Editing a nanobody against a Flavobacterium NTF2 family protein

The chemical problem at this site is that oily and charged groups sit side by side. Leucines and aromatic rings share the surface with glutamates and lysines, and a binder that covers the first kind must also make up for the water it strips from the second. Our target is a nuclear transport factor 2 family protein from Flavobacterium, and our binder is a nanobody. Every structure and binding effect here is computed; nothing is measured.

The target sequence: MKSSDTKESSIRAVLTNYFNGIYNGDVPLLQSVFYSQAIIGFDLSGETHFKTLNQYLEGVKNRKSPKELGEEFKMKIISLEIINNTAMAKVQVPIFEYDYYDFLSLIVVDGKWVISNKLASKVN

The starting nanobody: QVQLQESGGGLVQAGGSLRLSCAASGSIADVELQTWYRQAPGKQREWVATMFRSGRVKYASSVEGRFTLSRDNAKNTVYLQMNSLKPEDTAVYYCNLETMLGDYWGQGTQVTVSS

In silico complex, binder last:
């Protein structure tokens, strides 16, 4: 069984790539951190919505990135819990002058940690 | 579903002004960014300006100081005031609203600046 320190550093690397993917609008990097069939859910003004990974990535591709718009990088990991080859992370993703929080579920697929589920909501 | 209607395009002589409007047909409460793009024949679409939720605006260097982006929240309308127009500003101008659900595009309005 791998130690939790090794798993934690691997998961933190995935989350760092997730943050950089969003900040830079880097679609290949973002795609690399997700399971191909990841579910993207979000709460918009009390309504639940879902996207496929491809729909989410298309949105990232078609917009100016936070970096291009001159926003400061303020993304951070709030908490991380690891049980064997599964994990749950709560992260903060402040972009476009909204304060987003994501719940991310992670799992090992083919020896690699990937995000299998993203649930996002904005808090202001 | 939000639909966007651009208006205010036309023919103007160099040095003149035009004001483009982008009216939304439905709620834009969850809009993240309000952006104008333009596309001249045979060229790639060019970013012009983006307004944030706060009303802060970032402009492309080619238009900064000449164009002003503003909005009227009561009318769900975004405006692009274009002053000191140049022939290089000739293009179809598109309004874009970016949301977490996706983005919405208008059909475009033609701006032609004659020398």
């Amino acid at each position: 069984m791998k130690s939790s320190d090794t798993k934690e550093s691997s998961i933190r690397a995935v989350l760092t790539n997730y943050f950089n993917g969003i900040y830079n609008g880097d679609v290949p990097l973002l795609q690399s951190v997700f399971y191909s069939q990841a579910i993207i859910g979000f709460d918009l003004s009390g309504e639940t919505h879902f996207k496929t990974l491809n729909q989410y990535l298309e949105g990232v591709k078609n917009r100016k990135s936070p970096k291009e718009l001159g926003e400061e990088f303020k993304m951070k990991i709030i908490s991380l819990e690891i049980i064997n080859n599964t994990a749950m992370a709560k992260v903060q993703v402040p972009i476009f002058e909204y304060d987003y929080y994501d719940f991310l579920s992670l799992i090992v697929v083919d020896g690699k940690w990937v995000i299998s589920n993203k649930l996002a909501s904005k808090v202001n | 579903q939000v639909q966007l209607q651009e208006s205010g395009g036309g023919l103007v002589q160099a040095g003149g002004s035009l004001r483009l409007s982008c009216a939304a047909s439905g709620s834009i409460a969850d809009v993240e960014l309000q952006t104008w793009y333009r596309q001249a024949p045979g060229k790639q679409r060019e970013w012009v300006a983006t307004m944030f939720r706060s009303g802060r605006v970032k402009y492309a260097s080619s238009v900064e100081g000449r164009f002003t982006l503003s909005r009227d929240n009561a009318k769900n309308t975004v405006y692009l005031q274009m002053n000191s127009l140049k022939p290089e500003d000739t293009a179809v101008y598109y309004c874009n609203l970016e949301t977490m659900l996706g983005d919405y595009w208008g059909q475009g309005t033609q701006v032609t600046v004659s020398s």

Numbering runs sequentially along each chain, without an antibody scheme. All edits are in the binder, and each round builds on the current lead, initially the starting nanobody.

Round 1. In silico, the Thr50Asp variant's affinity falls far below that of the current lead. Thr50, in CDR2, rests against the target's Leu69, whereas the aspartate variant finds no reliable binding position. Burying a charge beside a leucine is probably too costly.

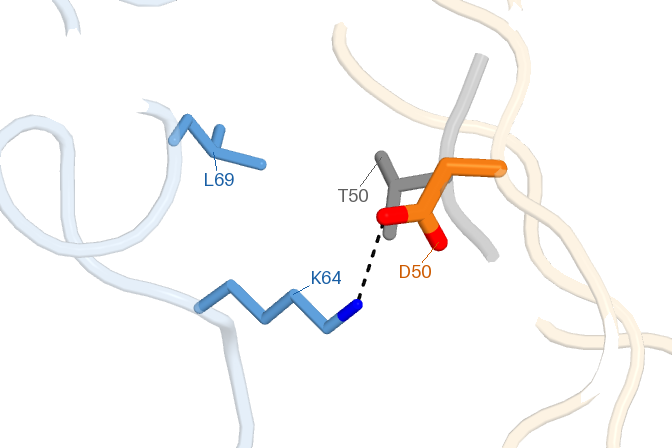
Thr50Asp beside target Lys64 and Leu69, with the old side chain gray, the new one orange and target residues blue. These views use one predicted model apiece and draw its polar contacts as dashes; the text goes by what most predictions agree on, which may be fewer bonds.

Round 2. In the Ala29Val/Gly102Ala variant, predicted recognition of the target improves, and we carry both edits forward. In CDR1, Ala29 grazes target Tyr98, while valine has no consistent partner. In CDR3, position 102 only brushes target Lys51 either way. Nearby, binder Asp30 now meets target Lys122, and binder Leu101 gains a backbone hydrogen bond to Lys51 while leaving target Leu44. The benefit may be indirect, and we cannot assign it to either edit.

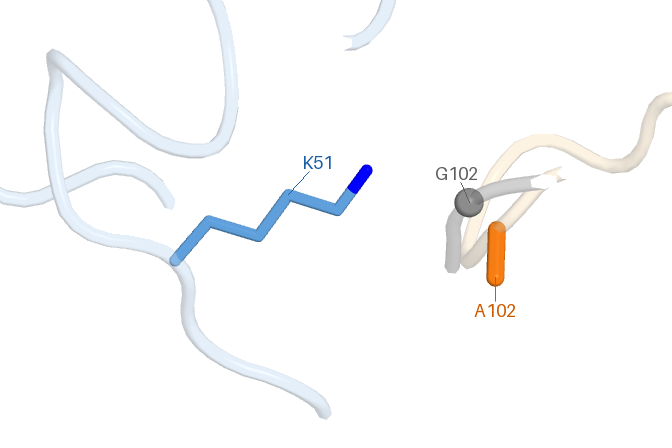
Gly102Ala near target Lys51.

Round 3. Modeling suggests that, upon Leu101Arg, the binder loses affinity. Arginine keeps this CDR3 position against target His49 and adds a salt bridge to target Glu47, but the backbone hydrogen bond to target Lys51 disappears. The new charge pair apparently does not repay that loss.

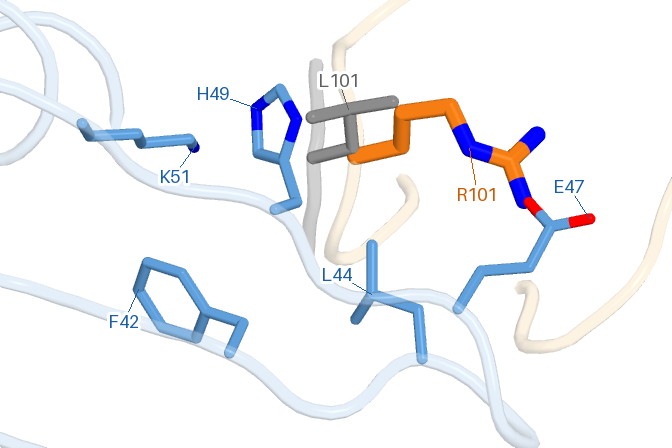
Leu101Arg among target Phe42, Leu44, Glu47, His49 and Lys51.

Round 4. Assuming the binder acquires Arg56His, the complex is expected to be about as stable as before. Arg56, in CDR2, forms a salt bridge with target Glu97, which histidine scarcely reaches. That bridge seems to add little, though with no gain we keep arginine.

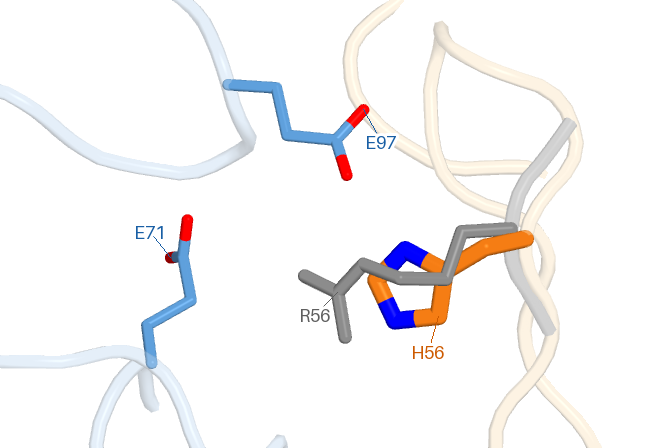
Arg56His near target Glu71 and Glu97.

Round 5. As for Ser54Val, this binder is predicted to hold the target far more loosely. Ser54, in CDR2, hydrogen bonds to target Glu97 through both backbone and side chain. Valine has no hydroxyl and loses the backbone bond too, which likely outweighs the contact binder Leu101 regains with target Leu44.

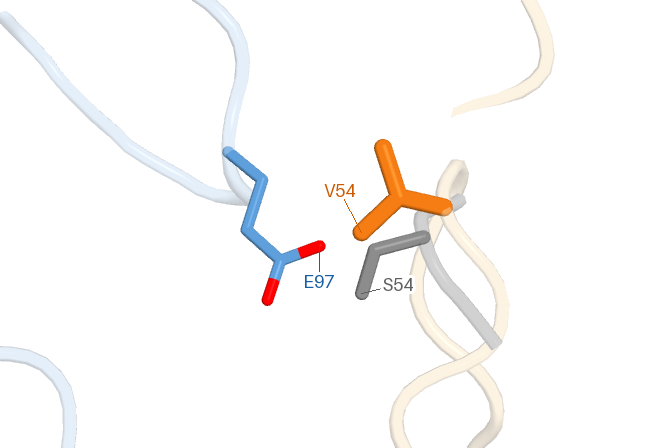
Ser54Val beside target Glu97.

Round 6. The Leu33Glu variant's computed affinity drops steeply. Leu33, in CDR1, lies against target Leu69 and Phe96, and with glutamate there the complex no longer settles convincingly. We can infer that this oily patch offers a carboxylate nothing in exchange for its water.

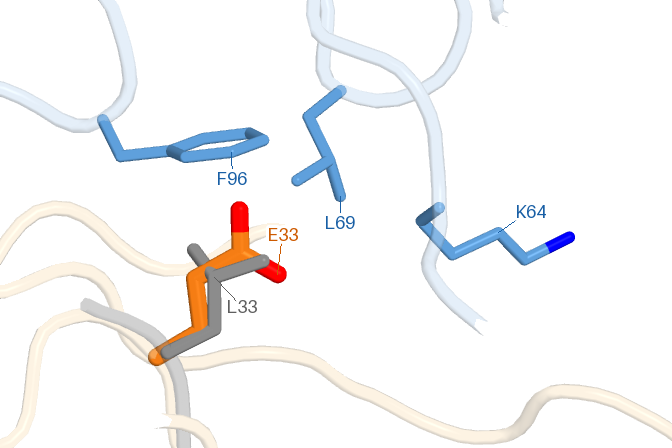
Leu33Glu, overlaid on the earlier pose, with target Lys64, Leu69 and Phe96.

Round 7. With Thr50Asn, predicted recognition is much poorer than in the current lead. Threonine's contact with target Leu69 again gives way to an uncertain pose. Asparagine is neutral, so charge alone cannot explain the aspartate result. Both replacements lack threonine's methyl group and branched shape, which may be what suits the leucine.

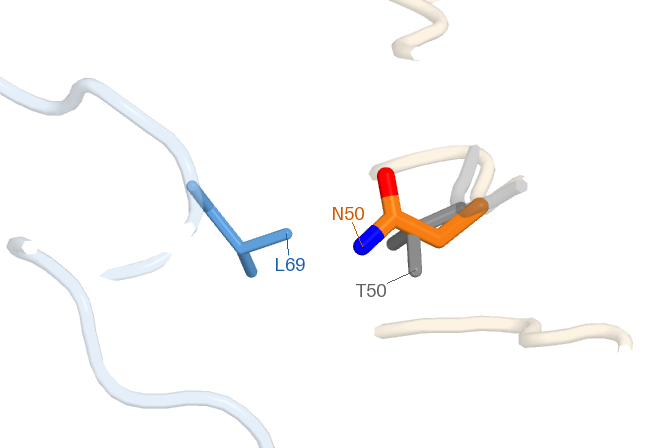
Thr50Asn, overlaid on the earlier pose, beside target Leu69.

Round 8. Upon Ser54Tyr/Lys58Phe, the modeled binder loses much of its affinity. In the current lead, Ser54 bonds to target Glu97 and Lys58 leans on target Leu69; with two rings in CDR2, no dependable pose emerges. The valine result makes losing serine a plausible cause, but we cannot separate the edits.

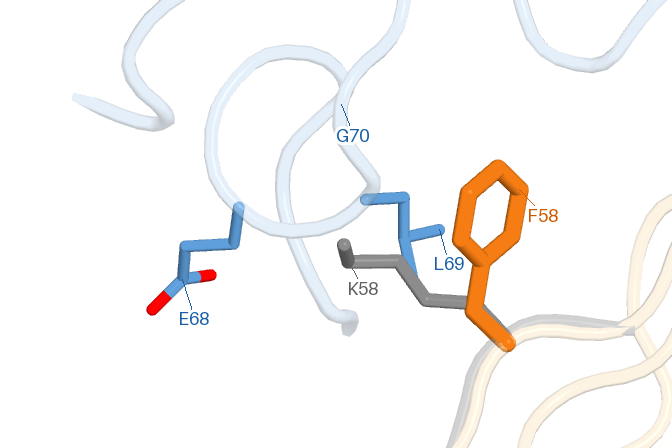
Lys58Phe, overlaid on the earlier pose, near target Glu68, Leu69 and Gly70.

Round 9. If the binder acquires Glu32Leu/Phe52Leu, the complex should be about as stable as before, by prediction, so neither edit is kept. In CDR1, Leu32 preserves glutamate's contacts with target Phe96 and Tyr98 but cannot hydrogen bond to target Tyr100. In CDR2, Leu52 still meets target Glu71, Phe96 and Glu97 but leaves Leu69. Binder Arg53 and Arg56 gain hydrogen bonds to Glu97 and the Leu69 backbone, respectively. Gains and losses may be cancelling.

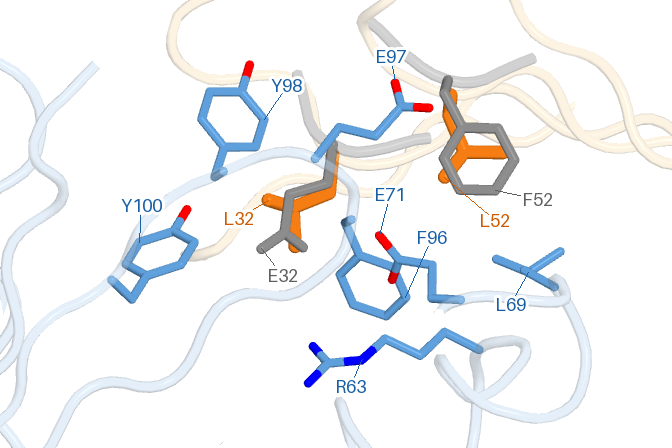
Glu32Leu/Phe52Leu with target Leu69, Glu71, Phe96, Glu97, Tyr98 and Tyr100.

Round 10. Turning to Leu33Ser, we get far looser predicted binding. Leucine's contacts with target Leu69 and Phe96 give way to a complex that cannot be placed reliably. Since small, neutral serine fares as poorly as glutamate, the position probably needs nonpolar bulk.

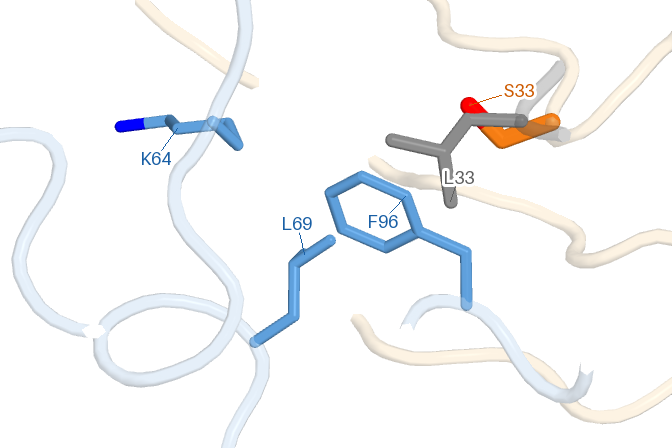
Leu33Ser, overlaid on the earlier pose, with target Lys64, Leu69 and Phe96.

Round 11. In silico, the Arg56Gln variant's affinity is on par with the current lead's, and arginine stays. The salt bridge to target Glu97 dwindles to a glancing contact, while binder Met100 picks up target Ala120. Like histidine, glutamine suggests that this charge is dispensable.

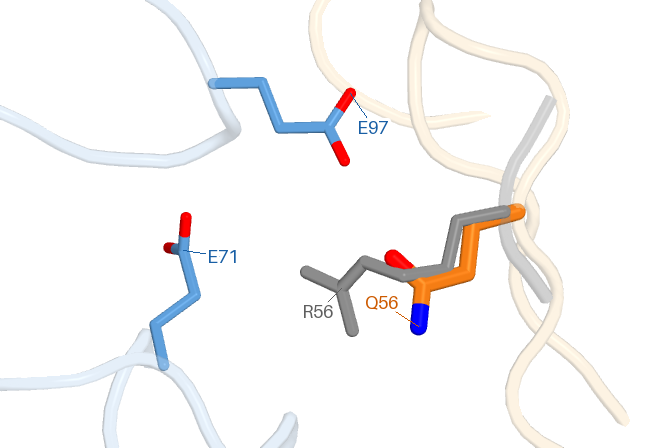
Arg56Gln near target Glu71 and Glu97.

Round 12. In the Lys58Asn variant, modeled recognition is poorer. Lysine lies along target Leu69, whereas the shorter asparagine hydrogen bonds to that residue's backbone, and binder Leu101 regains target Leu44. Lysine's long hydrocarbon stem seems more useful here than the new bond.

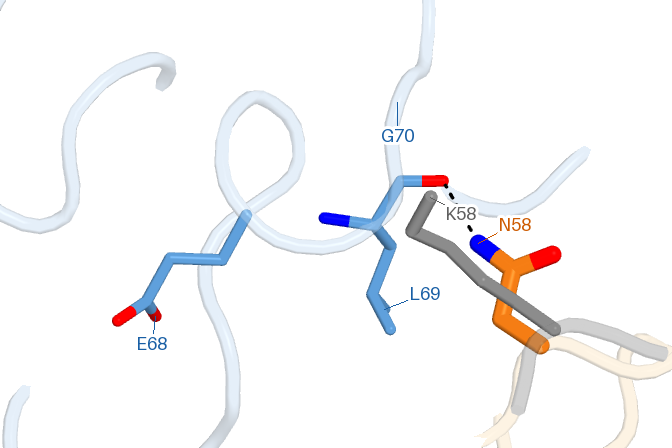
Lys58Asn near target Glu68, Leu69 and Gly70.

Round 13. Modeling suggests that, upon Phe52Leu alone, the binder gains affinity, making this the current lead. Leucine keeps target Glu71, Phe96 and Glu97, although both it and binder Trp47 lose touch with target Leu69. Binder Arg53 adds a backbone hydrogen bond to Glu97, and binder Met100 reaches target Ala120. The smaller side chain may let CDR2 seat more closely. We can also infer that Glu32Leu offset this benefit in round 9, perhaps by losing the bond to target Tyr100.

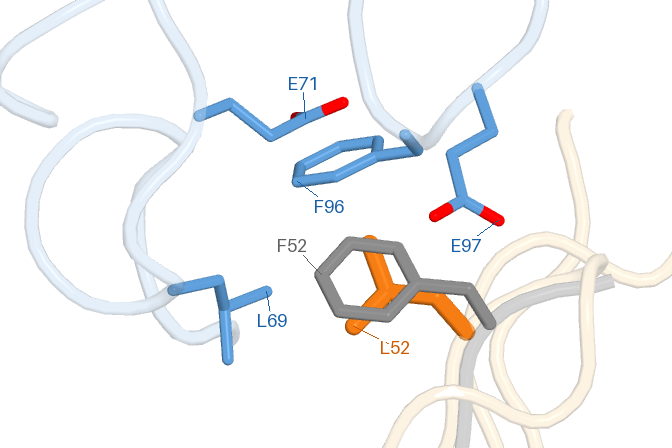
Phe52Leu among target Leu69, Glu71, Phe96 and Glu97.

Round 14. Given Leu52Asn, the complex is expected to be much less stable. Asparagine hydrogen bonds to target Glu97 but gives up leucine's packing against Glu71, Phe96 and Glu97, and the contacts just gained by binder Arg53 and Met100 vanish. Despite the neighboring glutamates, this position appears to need a nonpolar side chain.

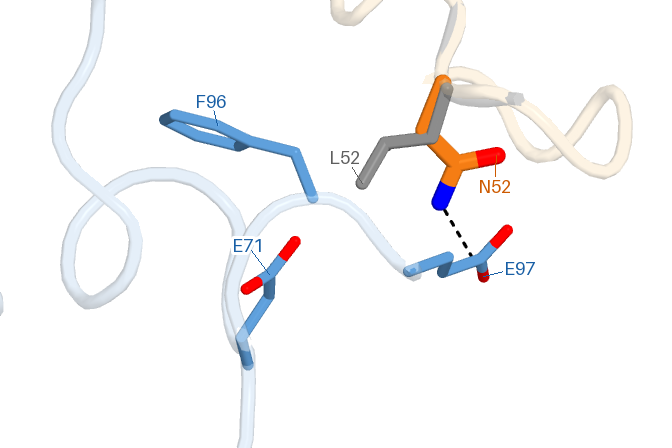
Leu52Asn with target Glu71, Phe96 and Glu97.

Round 15. As for Ile28Val, the binder is predicted to hold the target much as the current lead does. Neither side chain at this CDR1 position makes lasting contact with the target, so trimming a carbon plausibly matters little. Isoleucine stays.

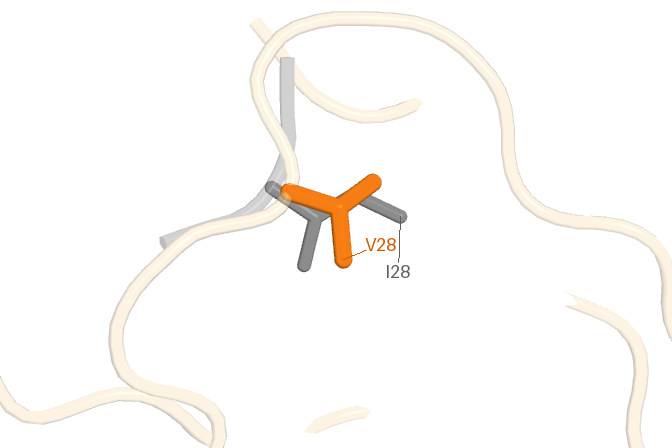
Ile28Val, with no target residue close enough to draw.

Round 16. The Val29Pro variant's computed affinity roughly matches the current lead's, and we keep valine. By now Val29 touches target Leu44, and proline does the same. Binder Asp30 shifts from Leu44 to target Tyr98, and binder Leu101 loses its backbone bond to target Lys51. That bond is evidently not decisive by itself, so it may not fully explain round 3.

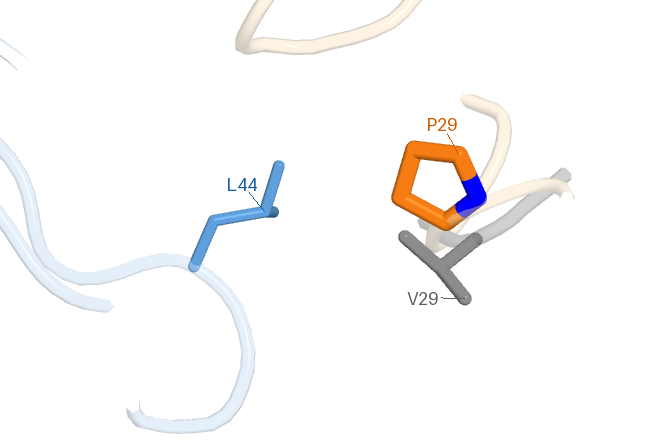
Val29Pro beside target Leu44.

Round 17. In the Glu98Asn variant, predicted recognition improves, and we adopt the edit. Glu98, in CDR3, only skims target Arg63, and asparagine skims both Asn62 and Arg63. These faint contacts do not explain the gain, though shedding a poorly paired charge could help.

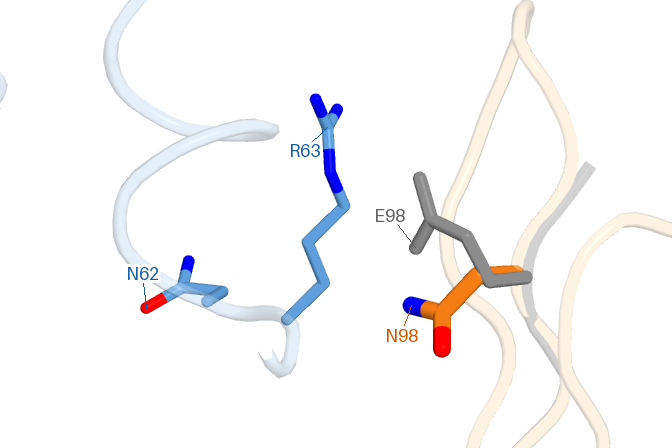
Glu98Asn near target Asn62 and Arg63.

The best design overall carries Ala29Val/Phe52Leu/Glu98Asn/Gly102Ala. It is predicted to bind far better than the starting nanobody, with a confidently modeled interface.

Its sequence: QVQLQESGGGLVQAGGSLRLSCAASGSIVDVELQTWYRQAPGKQREWVATMLRSGRVKYASSVEGRFTLSRDNAKNTVYLQMNSLKPEDTAVYYCNLNTMLADYWGQGTQVTVSS

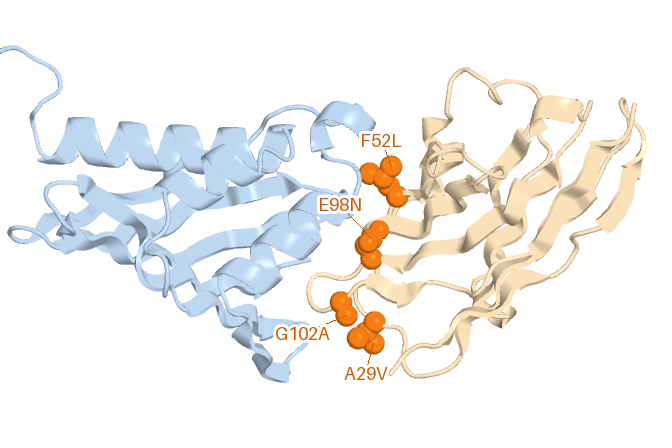
The final complex, with the target pale blue, the binder pale orange and side chains that differ from the start as orange spheres.

So what does this target want? The predictions favor nonpolar cover for its Leu69 and Phe96, supplied by binder Leu33, Thr50, Leu52 and the stem of Lys58. At position 52, leucine does better than phenylalanine and far better than asparagine. For target Glu97, they favor a small hydrogen bond donor, binder Ser54, supported by Arg53, while position 56 tolerates histidine or glutamine.

Binder Glu32 seems worth keeping for its bond to target Tyr100. In CDR3, Met100 and Leu101 cover the strand residues Phe42, Leu44 and His49 and bond through their backbones to target Lys51, and asparagine is preferred to glutamate at binder position 98. Binder positions 28 and 29 accept the modest nonpolar changes tried.

Above all, the predictions argue against polar replacements at binder positions 33 and 52, aspartate or asparagine at 50, and loss of the serine at 54. Nor do they reward trading a nonpolar side chain or stem for a new hydrogen bond or salt bridge, as tried at 52, 58 and 101.